# Reading an arginine-lined surface, one swap at a time

## The surface being covered

The binder covers a face of its target where a helix studded with arginines runs beside two strands and some exposed loops. The arginines carry positive charge. Between them lie small alanines and a few greasy side chains, so the surface offers both charge and nonpolar contact.

The target is the UPF0102 protein COCCU_08905 from Corynebacterium occultum, and the binder is a 72-residue miniprotein. Everything below, structures and outcomes alike, is computed; nothing has been measured.

Target sequence: MGDQHNRRVMLGKQGEAYTADFYRERGAEIIGRNISYPIGEIDIIAREPDGTCVFIEVKTRSTLDFGGAESVTPAKRRRIRAAAARWLGERSGPAKAGVNIRFDVMLLVSNQQGGFHIDLIEGI

Starting binder sequence: MSKETLKKLIKLITKYFKKMIKDVEKGDKEALEKHVIDLVMEVSELLDDEGEEIAVQTGVYRVYNKMLKLIN

Co-folded model of the target and the binder:
Amino acid sequence: MGDQHNRRVMLGKQGEAYTADFYRERGAEIIGRNISYPIGEIDIIAREPDGTCVFIEVKTRSTLDFGGAESVTPAKRRRIRAAAARWLGERSGPAKAGVNIRFDVMLLVSNQQGGFHIDLIEGI
Amino acid sequence: MSKETLKKLIKLITKYFKKMIKDVEKGDKEALEKHVIDLVMEVSELLDDEGEEIAVQTGVYRVYNKMLKLIN
């Protein structure tokens, strides 16, 4: 029981690290991780070279976890947007008005070679 | 945004800002945070356009942050 829990926690951390590297390799800068508010949580915040601020939900699973639960529900999307709004509201300066925003979901499925099969859903 | 939706939005913001002002007068940070969260979620249910929704919510949180500083 505890060993299985530890593997799930480590898998989640590995998935977040993989995702951060994925966006960095695309030229993005990681500007936030594991942001937690009462209204909602944001796994990763990245700034792309064009200035777009991307709020990323990371879902990591093993190959044994099949099903359609990978989608982000309308209720979850509302909470992610609210969390993003809170994060943006904490930033100083009127120059942040009009920044382009995107919400992405990164689905990672662990493979046998210690890597991930990825399914990236941009602009949810 | 339709005129009808705008009227609903203004009414909603007014309702919660009145509550939040009273929270500030009482120094009640917990109530202030609860009310801003409730407002933000109702804005999400009212507005269909994500850009408009985020813009309004961001502005609401900026007002909340100023109110919170008055308590701190």

On the target, Arg78, Arg81, Ala82, Ala85, Arg86 and Leu88 belong to helices, Ile101 and Phe103 to strands, and Ile39 and Arg91 to loops. The binder meets them with its second and third helices and the loop between. The starting design is the first incumbent, and each variant is compared with the incumbent of its moment.

## The loop and the start of the third helix

Q: The first variant combines three swaps: D48E in the binder's loop, with I54V and Q57M in its third helix. What happens when they arrive together?

A: The variant scores above the incumbent and replaces it. Asp48 had no steady target contact, while Glu48 forms a salt bridge with target Arg77. Val54 keeps Ile101 and Phe103 and exchanges Arg81 for Ala85. Gln57 only brushed the helix, whereas Met57 packs against Arg81, Ala82 and Ala85. Binder Glu50 and Glu53 lose their contacts with Arg81. A likely reason is the added nonpolar contact and charge pairing, but the three swaps can't be separated.

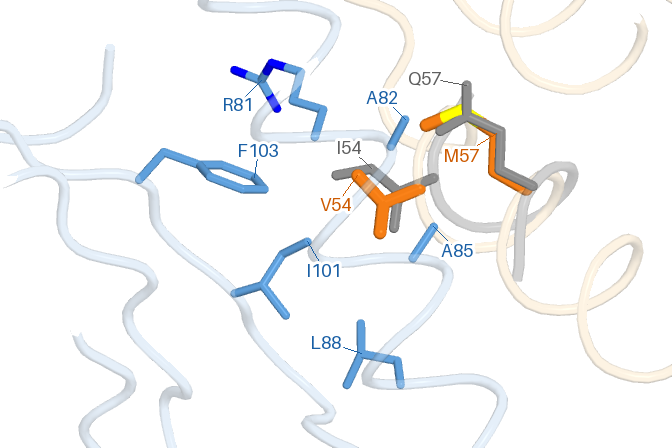
Close-up of I54V and Q57M near target Arg81, Ala82, Ala85, Leu88, Ile101 and Phe103, with the old side chains gray, the new ones orange and the target blue. Each close-up shows one of several predicted models, with close polar atoms joined by dashes; the description keeps to bonds found in a majority of the models.

## The second helix

Q: V40M lengthens a nonpolar side chain in the middle of the binder's second helix. Does the extra reach help?

A: The variant scores far below the incumbent, which stays. Val40 packs against target Ile39 and Ala82; Met40 keeps Ile39 but loses Ala82. The longer side chain probably suits this spot less well than compact valine.

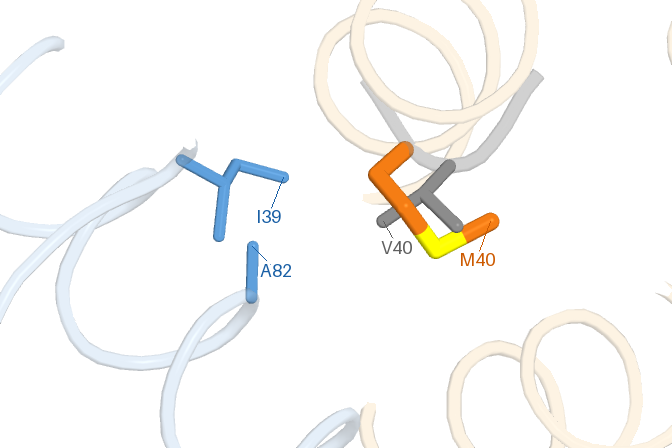
Close-up of V40M beside target Ile39 and Ala82.

Q: Near the start of the same helix, E33Y puts an aromatic ring in place of an acid, and I37V trims a nonpolar side chain. How does the pair fare?

A: The pair is predicted to destabilize the complex severely, so the incumbent stays. Glu33 had a salt bridge with target Arg86, and Ile37 packed against Ile39. The variant's model is too uncertain to show what replaces them. Tyrosine can't supply the negative charge that Arg86 had, which may matter, though the effect of I37V is not separated.

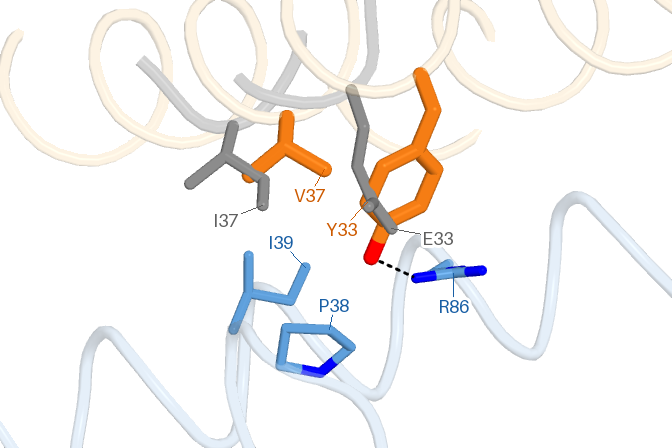
Close-up of E33Y and I37V near target Pro38, Ile39 and Arg86.

## The third helix beside Ala85 and Arg86

Q: Y61H, in the binder's third helix, trades one aromatic ring for a smaller, more polar one. Is a ring of any kind enough?

A: The predicted effect is negative, and the incumbent is kept. Both Tyr61 and His61 pack against target Ala85 and Arg86, so the list of contacts alone doesn't explain the drop. Histidine's smaller size and greater polarity are a plausible cause.

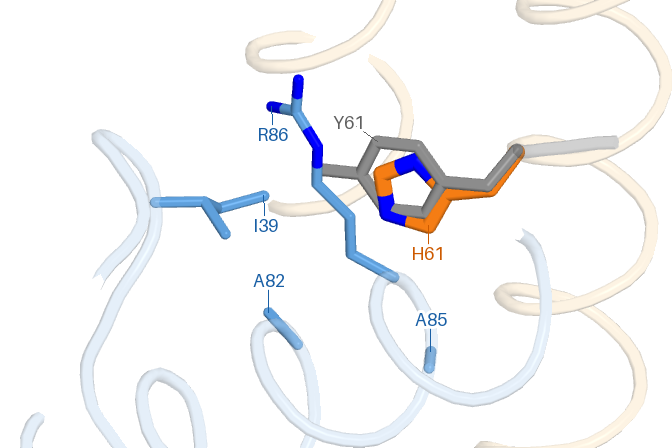
Close-up of Y61H near target Ile39, Ala82, Ala85 and Arg86.

Q: Y61K keeps length at that position but replaces the ring with a positively charged chain. Can lysine stand in?

A: No: the variant is predicted to diminish binding greatly, and the incumbent stands. Tyr61's packing on Ala85 and Arg86 has no reliable counterpart in the new model. Lysine lacks the aromatic surface and brings positive charge towards an arginine, a poor match on general grounds.

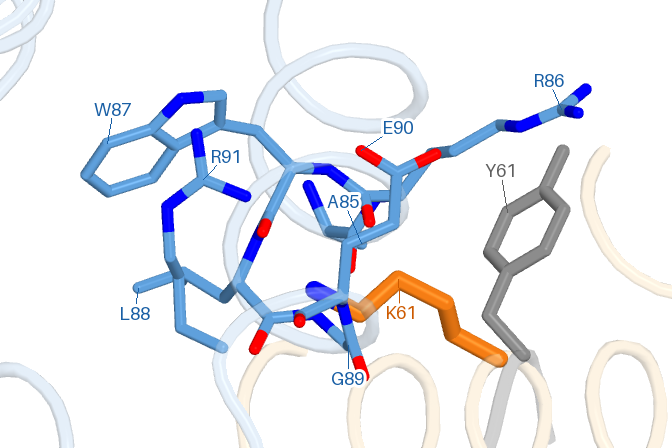
Close-up of Y61K, laid onto the earlier design's pose, near target Ala85, Arg86, Trp87, Leu88, Gly89, Glu90 and Arg91.

Q: One residue along, R62Y replaces a long, charged side chain with an aromatic one. What becomes of this end of the helix?

A: The variant falls far below the incumbent in the predicted ranking and is dropped. The side chain of Arg62 hydrogen-bonds to the backbone of target Leu88 and Arg91 and packs against Gly89; Tyr62 touches Ser92 instead. Elsewhere, Glu50 and Glu53 regain Arg81, while Val54 loses Ala85. Those gains don't make up the difference, perhaps because tyrosine can't replace arginine's several polar contacts.

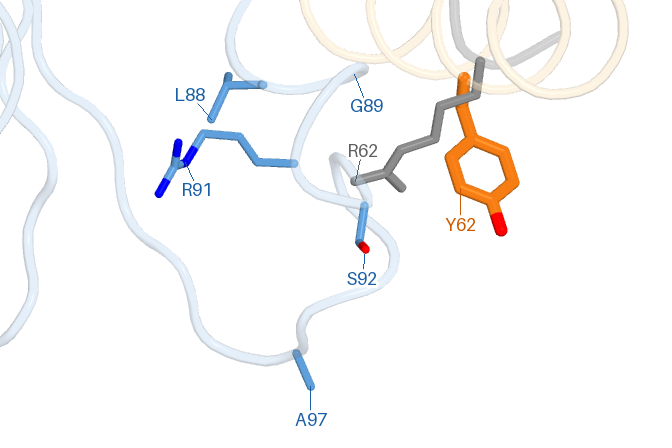
Close-up of R62Y near target Leu88, Gly89, Arg91, Ser92 and Ala97.

Q: V54A and Y61Q shrink one nonpolar side chain and replace the tyrosine with a polar amide. Can the helix absorb both?

A: The predicted effect is strongly negative, and the incumbent remains. Val54 packed against target Ala85, Ile101 and Phe103, and Tyr61 against Ala85 and Arg86. No dependable arrangement emerges for the variant. Both swaps remove nonpolar surface, which may be the trouble, but their shares are unknown.

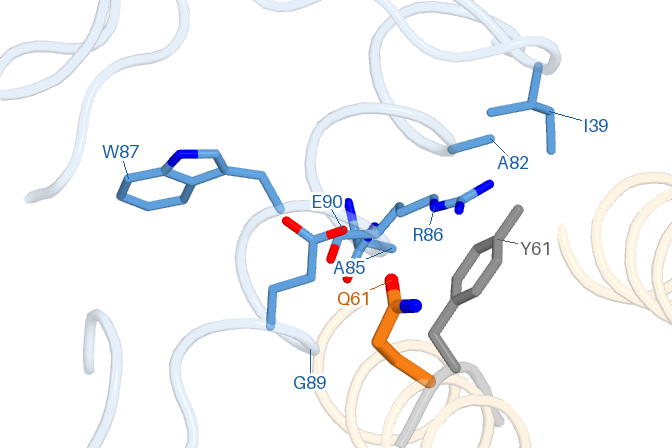
Close-up of Y61Q, laid onto the earlier design's pose, near target Ile39, Ala82, Ala85, Arg86, Trp87, Gly89 and Glu90.

## Where the second helix, loop and third helix meet Arg77 to Arg81

Q: M41Y gives the second helix a ring in place of a flexible nonpolar chain. Is the trade worthwhile?

A: The variant scores below the incumbent, which is retained. Met41 packs against target Ile39 and Arg78. Tyr41 stays on Ile39 and its side chain hydrogen-bonds to that residue's backbone, but Arg78 is lost. Glu53 and Val54 also gain Arg81, so the contacts give a mixed picture; the rigid ring may simply fit less well.

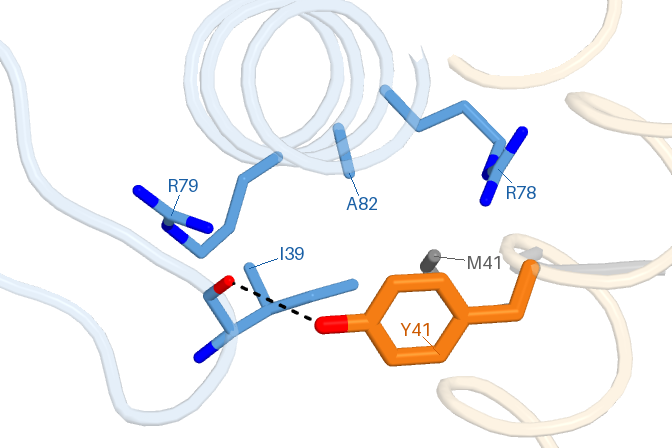
Close-up of M41Y near target Ile39, Arg78, Arg79 and Ala82.

Q: E48K reverses a charge in the loop, and E53F turns an acid in the third helix into an aromatic. How does the complex respond?

A: It is predicted to be heavily destabilized, and the incumbent holds its place. Glu48 had a salt bridge with target Arg77, while Glu53 made only fleeting contact with Arg81. The new contacts can't be read with confidence. Lysine would be expected to repel Arg77, but the pair leaves each swap's share open.

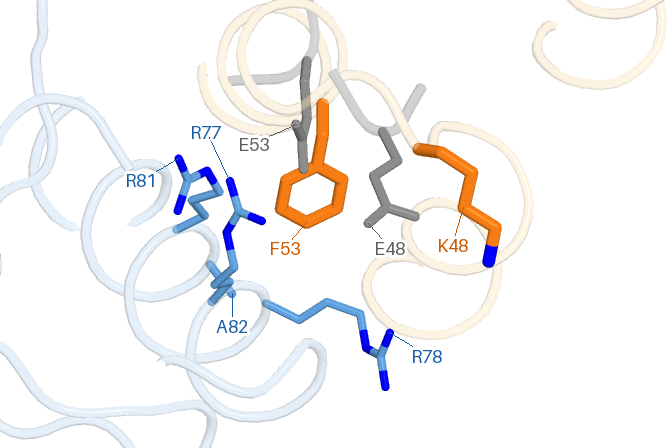
Close-up of E48K and E53F near target Arg77, Arg78, Arg81 and Ala82.

Q: V40I adds a little nonpolar bulk in the second helix, while E53W places a large ring in the third. Does more bulk serve this surface?

A: The variant ranks far lower in the predictions, so the incumbent is unchanged. Val40 packed against target Ile39 and Ala82, and Glu53 sat loosely by Arg81. What the replacements touch is unclear in the model. Extra size at two places may be hard to accommodate, though neither swap can be blamed alone.

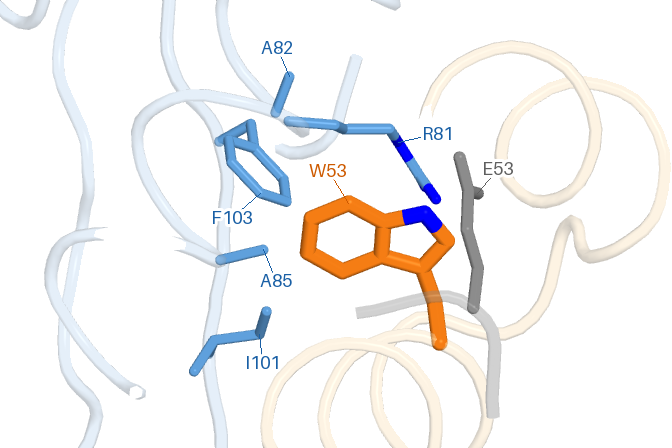
Close-up of E53W near target Arg81, Ala82, Ala85, Ile101 and Phe103.

## The Leu88 contact and the loop at Arg77

Q: T58L, in the third helix, offers a larger nonpolar side chain. Does it improve the fit?

A: It is predicted to diminish binding, and the incumbent stays. Thr58 and Leu58 both pack against target Leu88. With leucine, however, neighboring Arg62 loses its hydrogen bond to the backbone of Leu88 and its packing on Gly89. The added bulk may disturb that neighbor.

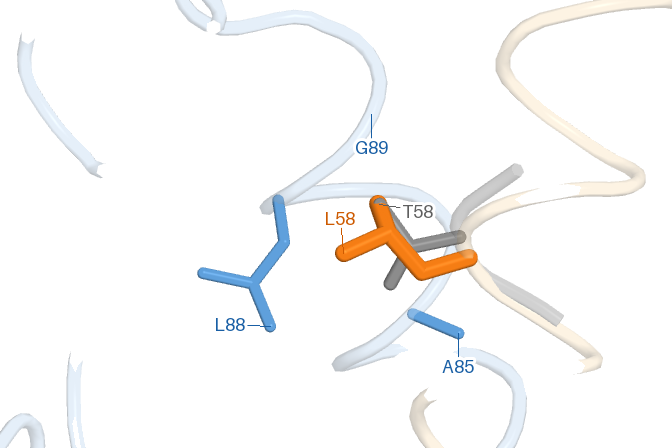
Close-up of T58L near target Ala85, Leu88 and Gly89.

Q: D49N removes a negative charge from the loop while barely changing size. Is the charge needed here?

A: The variant scores level with the incumbent, which is kept. Asp49 forms a salt bridge with target Arg77, and Asn49 makes a hydrogen bond to the same residue. That retained polar contact may be why the predicted change is negligible.

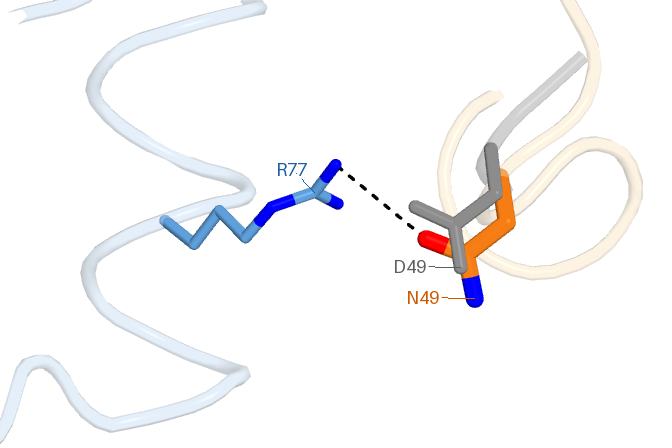
Close-up of D49N near target Arg77.

## Position 61 and its neighbors

Q: Y61T puts a small, partly polar side chain where the tyrosine sits. How much does size count?

A: The predicted effect is negative and large; the incumbent survives. Tyr61 covers target Ala85 and Arg86, and the variant yields no model firm enough to show a substitute. Threonine is probably too small to cover the same area.

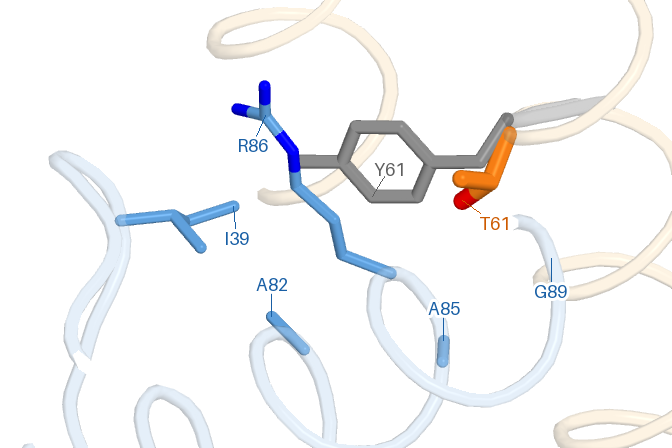
Close-up of Y61T, laid onto the earlier design's pose, near target Ile39, Ala82, Ala85, Arg86 and Gly89.

Q: M57I and Y61I place branched nonpolar side chains at two third-helix positions. Is greasiness sufficient?

A: The pair scores far below the incumbent and is not carried forward. Met57 packed against target Arg81, Ala82 and Ala85, and Tyr61 against Ala85 and Arg86; the replacement contacts are unresolved. Isoleucine is nonpolar but lacks tyrosine's ring, a possible reason, with M57I's part unknown.

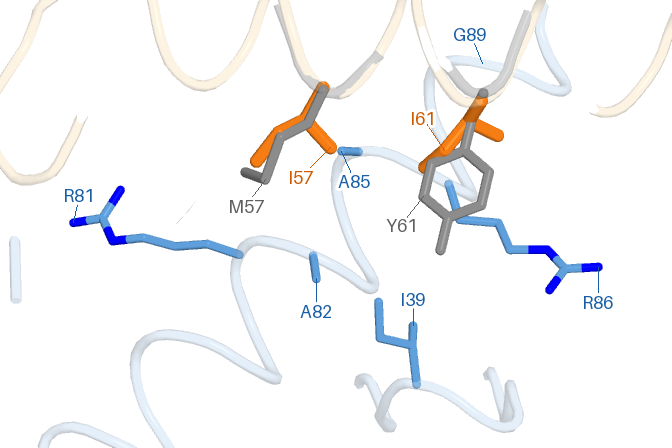
Close-up of M57I and Y61I, laid onto the earlier design's pose, near target Ile39, Arg81, Ala82, Ala85, Arg86 and Gly89.

Q: E33D shortens an acid in the second helix, and Y61M offers a long, flexible nonpolar chain in the third. Can the two hold on to Arg86?

A: The complex is predicted to be much less stable, and the incumbent stays. Glu33 had a salt bridge with target Arg86, which Tyr61 also packed against, along with Ala85. The model doesn't settle whether either contact persists. A shorter acid and a lost ring could both weaken the hold, but they were changed together.

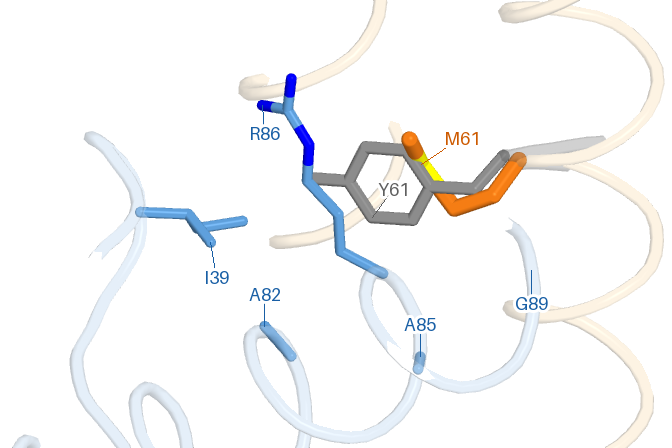
Close-up of Y61M, laid onto the earlier design's pose, near target Ile39, Ala82, Ala85, Arg86 and Gly89.

## The second helix facing Ile39, Arg78 and Arg86

Q: I37D exchanges a greasy side chain for a charged one. What does an acid do here?

A: It is predicted to boost binding, and the variant becomes the incumbent. Both Ile37 and Asp37 pack against target Ile39. Around them, Glu50, Glu53 and Val54 gain Arg81, while Val40 loses Ile39 and Val54 loses Ala85. No salt bridge from Asp37 appears in this model, but a negative charge plausibly suits a surface so rich in arginine.

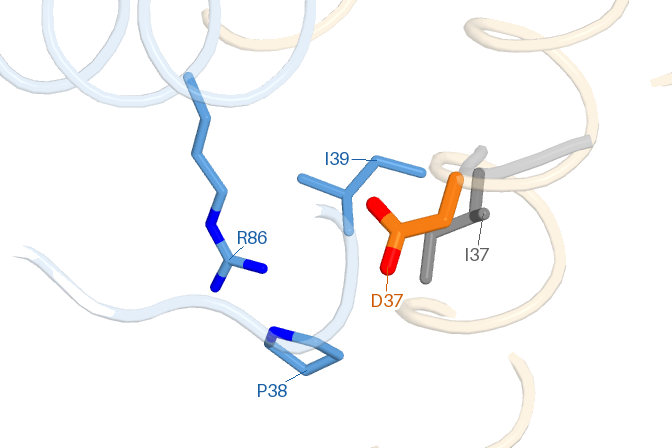
Close-up of I37D near target Pro38, Ile39 and Arg86.

Q: S44T adds a little size further along the helix. Does the surface notice?

A: The predicted change is negligible, and the incumbent remains. Ser44 and Thr44 both pack against target Arg78. The variant's model also gains salt bridges from Asp37 to Arg86 and from Glu48 to Arg78, plus Val54 on Ala85, and loses Glu50 on Arg81. Why these add up to no change isn't clear from the contacts; the swap itself is a small one.

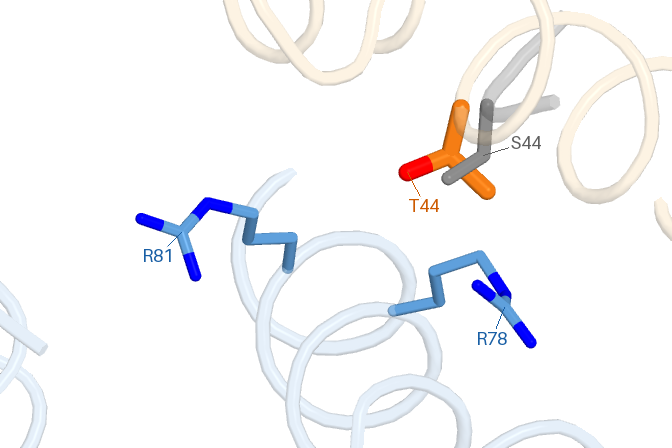
Close-up of S44T near target Arg78 and Arg81.

Q: E45L gives up an acid in the second helix, and R62K exchanges one basic side chain for another in the third. Where does this pair land?

A: The variant scores above the incumbent and takes its place. Glu45 had no steady contact, whereas Leu45 packs against target Arg78. Lys62 keeps Arg62's packing on Gly89, and its side chain hydrogen-bonds to the backbone of Arg91. Asp37 now pairs with Arg86 and Glu48 with Arg78, while Glu50 loses Arg81. Added nonpolar contact with the charge at 62 preserved may explain the gain, but the credit can't be divided.

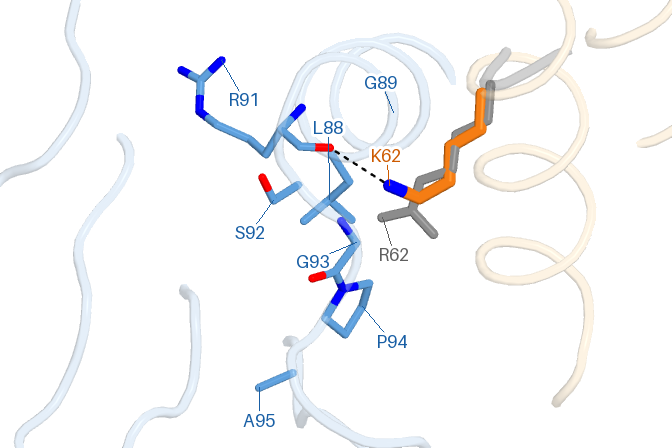
Close-up of R62K near target Leu88, Gly89, Arg91, Ser92, Gly93, Pro94 and Ala95.

## The complete interface

This last incumbent is the best design overall, predicted to bind far better than the starting one. It differs from the start by I37D, E45L, D48E, I54V, Q57M and R62K.

Final binder sequence: MSKETLKKLIKLITKYFKKMIKDVEKGDKEALEKHVDDLVMEVSLLLEDEGEEVAVMTGVYKVYNKMLKLIN

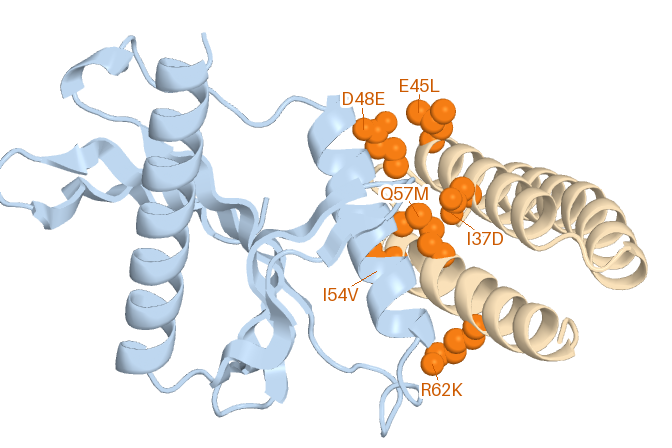
The whole final complex, with the target pale blue, the binder pale orange and the side chains that differ from the start shown as orange spheres.

## What this target wants from a binder

The predictions favor a large aromatic side chain at binder position 61, against target Ala85 and Arg86. Lysine and threonine each cost a great deal there on their own, and histidine costs less. Glutamine, isoleucine and methionine also fared badly, but always alongside another swap.

The arginines favor acids in the right places. Aspartate at 37 helps by itself. Glutamates at 33 and 48 make salt bridges in the final model, though they were tested only in combinations. Not every acid is essential: asparagine does as well as aspartate at 49, and leucine at 45 belongs to a favorable pair.

Nonpolar side chains suit the ground between the charges. Valine at 40 is clearly preferred to methionine, and methionine at 41 to tyrosine. Valine at 54 and methionine at 57 arrived in a favorable group, so their separate worth is unproven. Threonine at 58 is preferred to bulkier leucine, while position 44 accepts serine or threonine equally.

At 62, a long basic side chain suits the exposed backbone around Gly89 and Arg91; tyrosine does not. What the predictions advise against is losing the ring at 61, adding bulk at 40 or 58, and, more tentatively, placing positive charge against the arginines.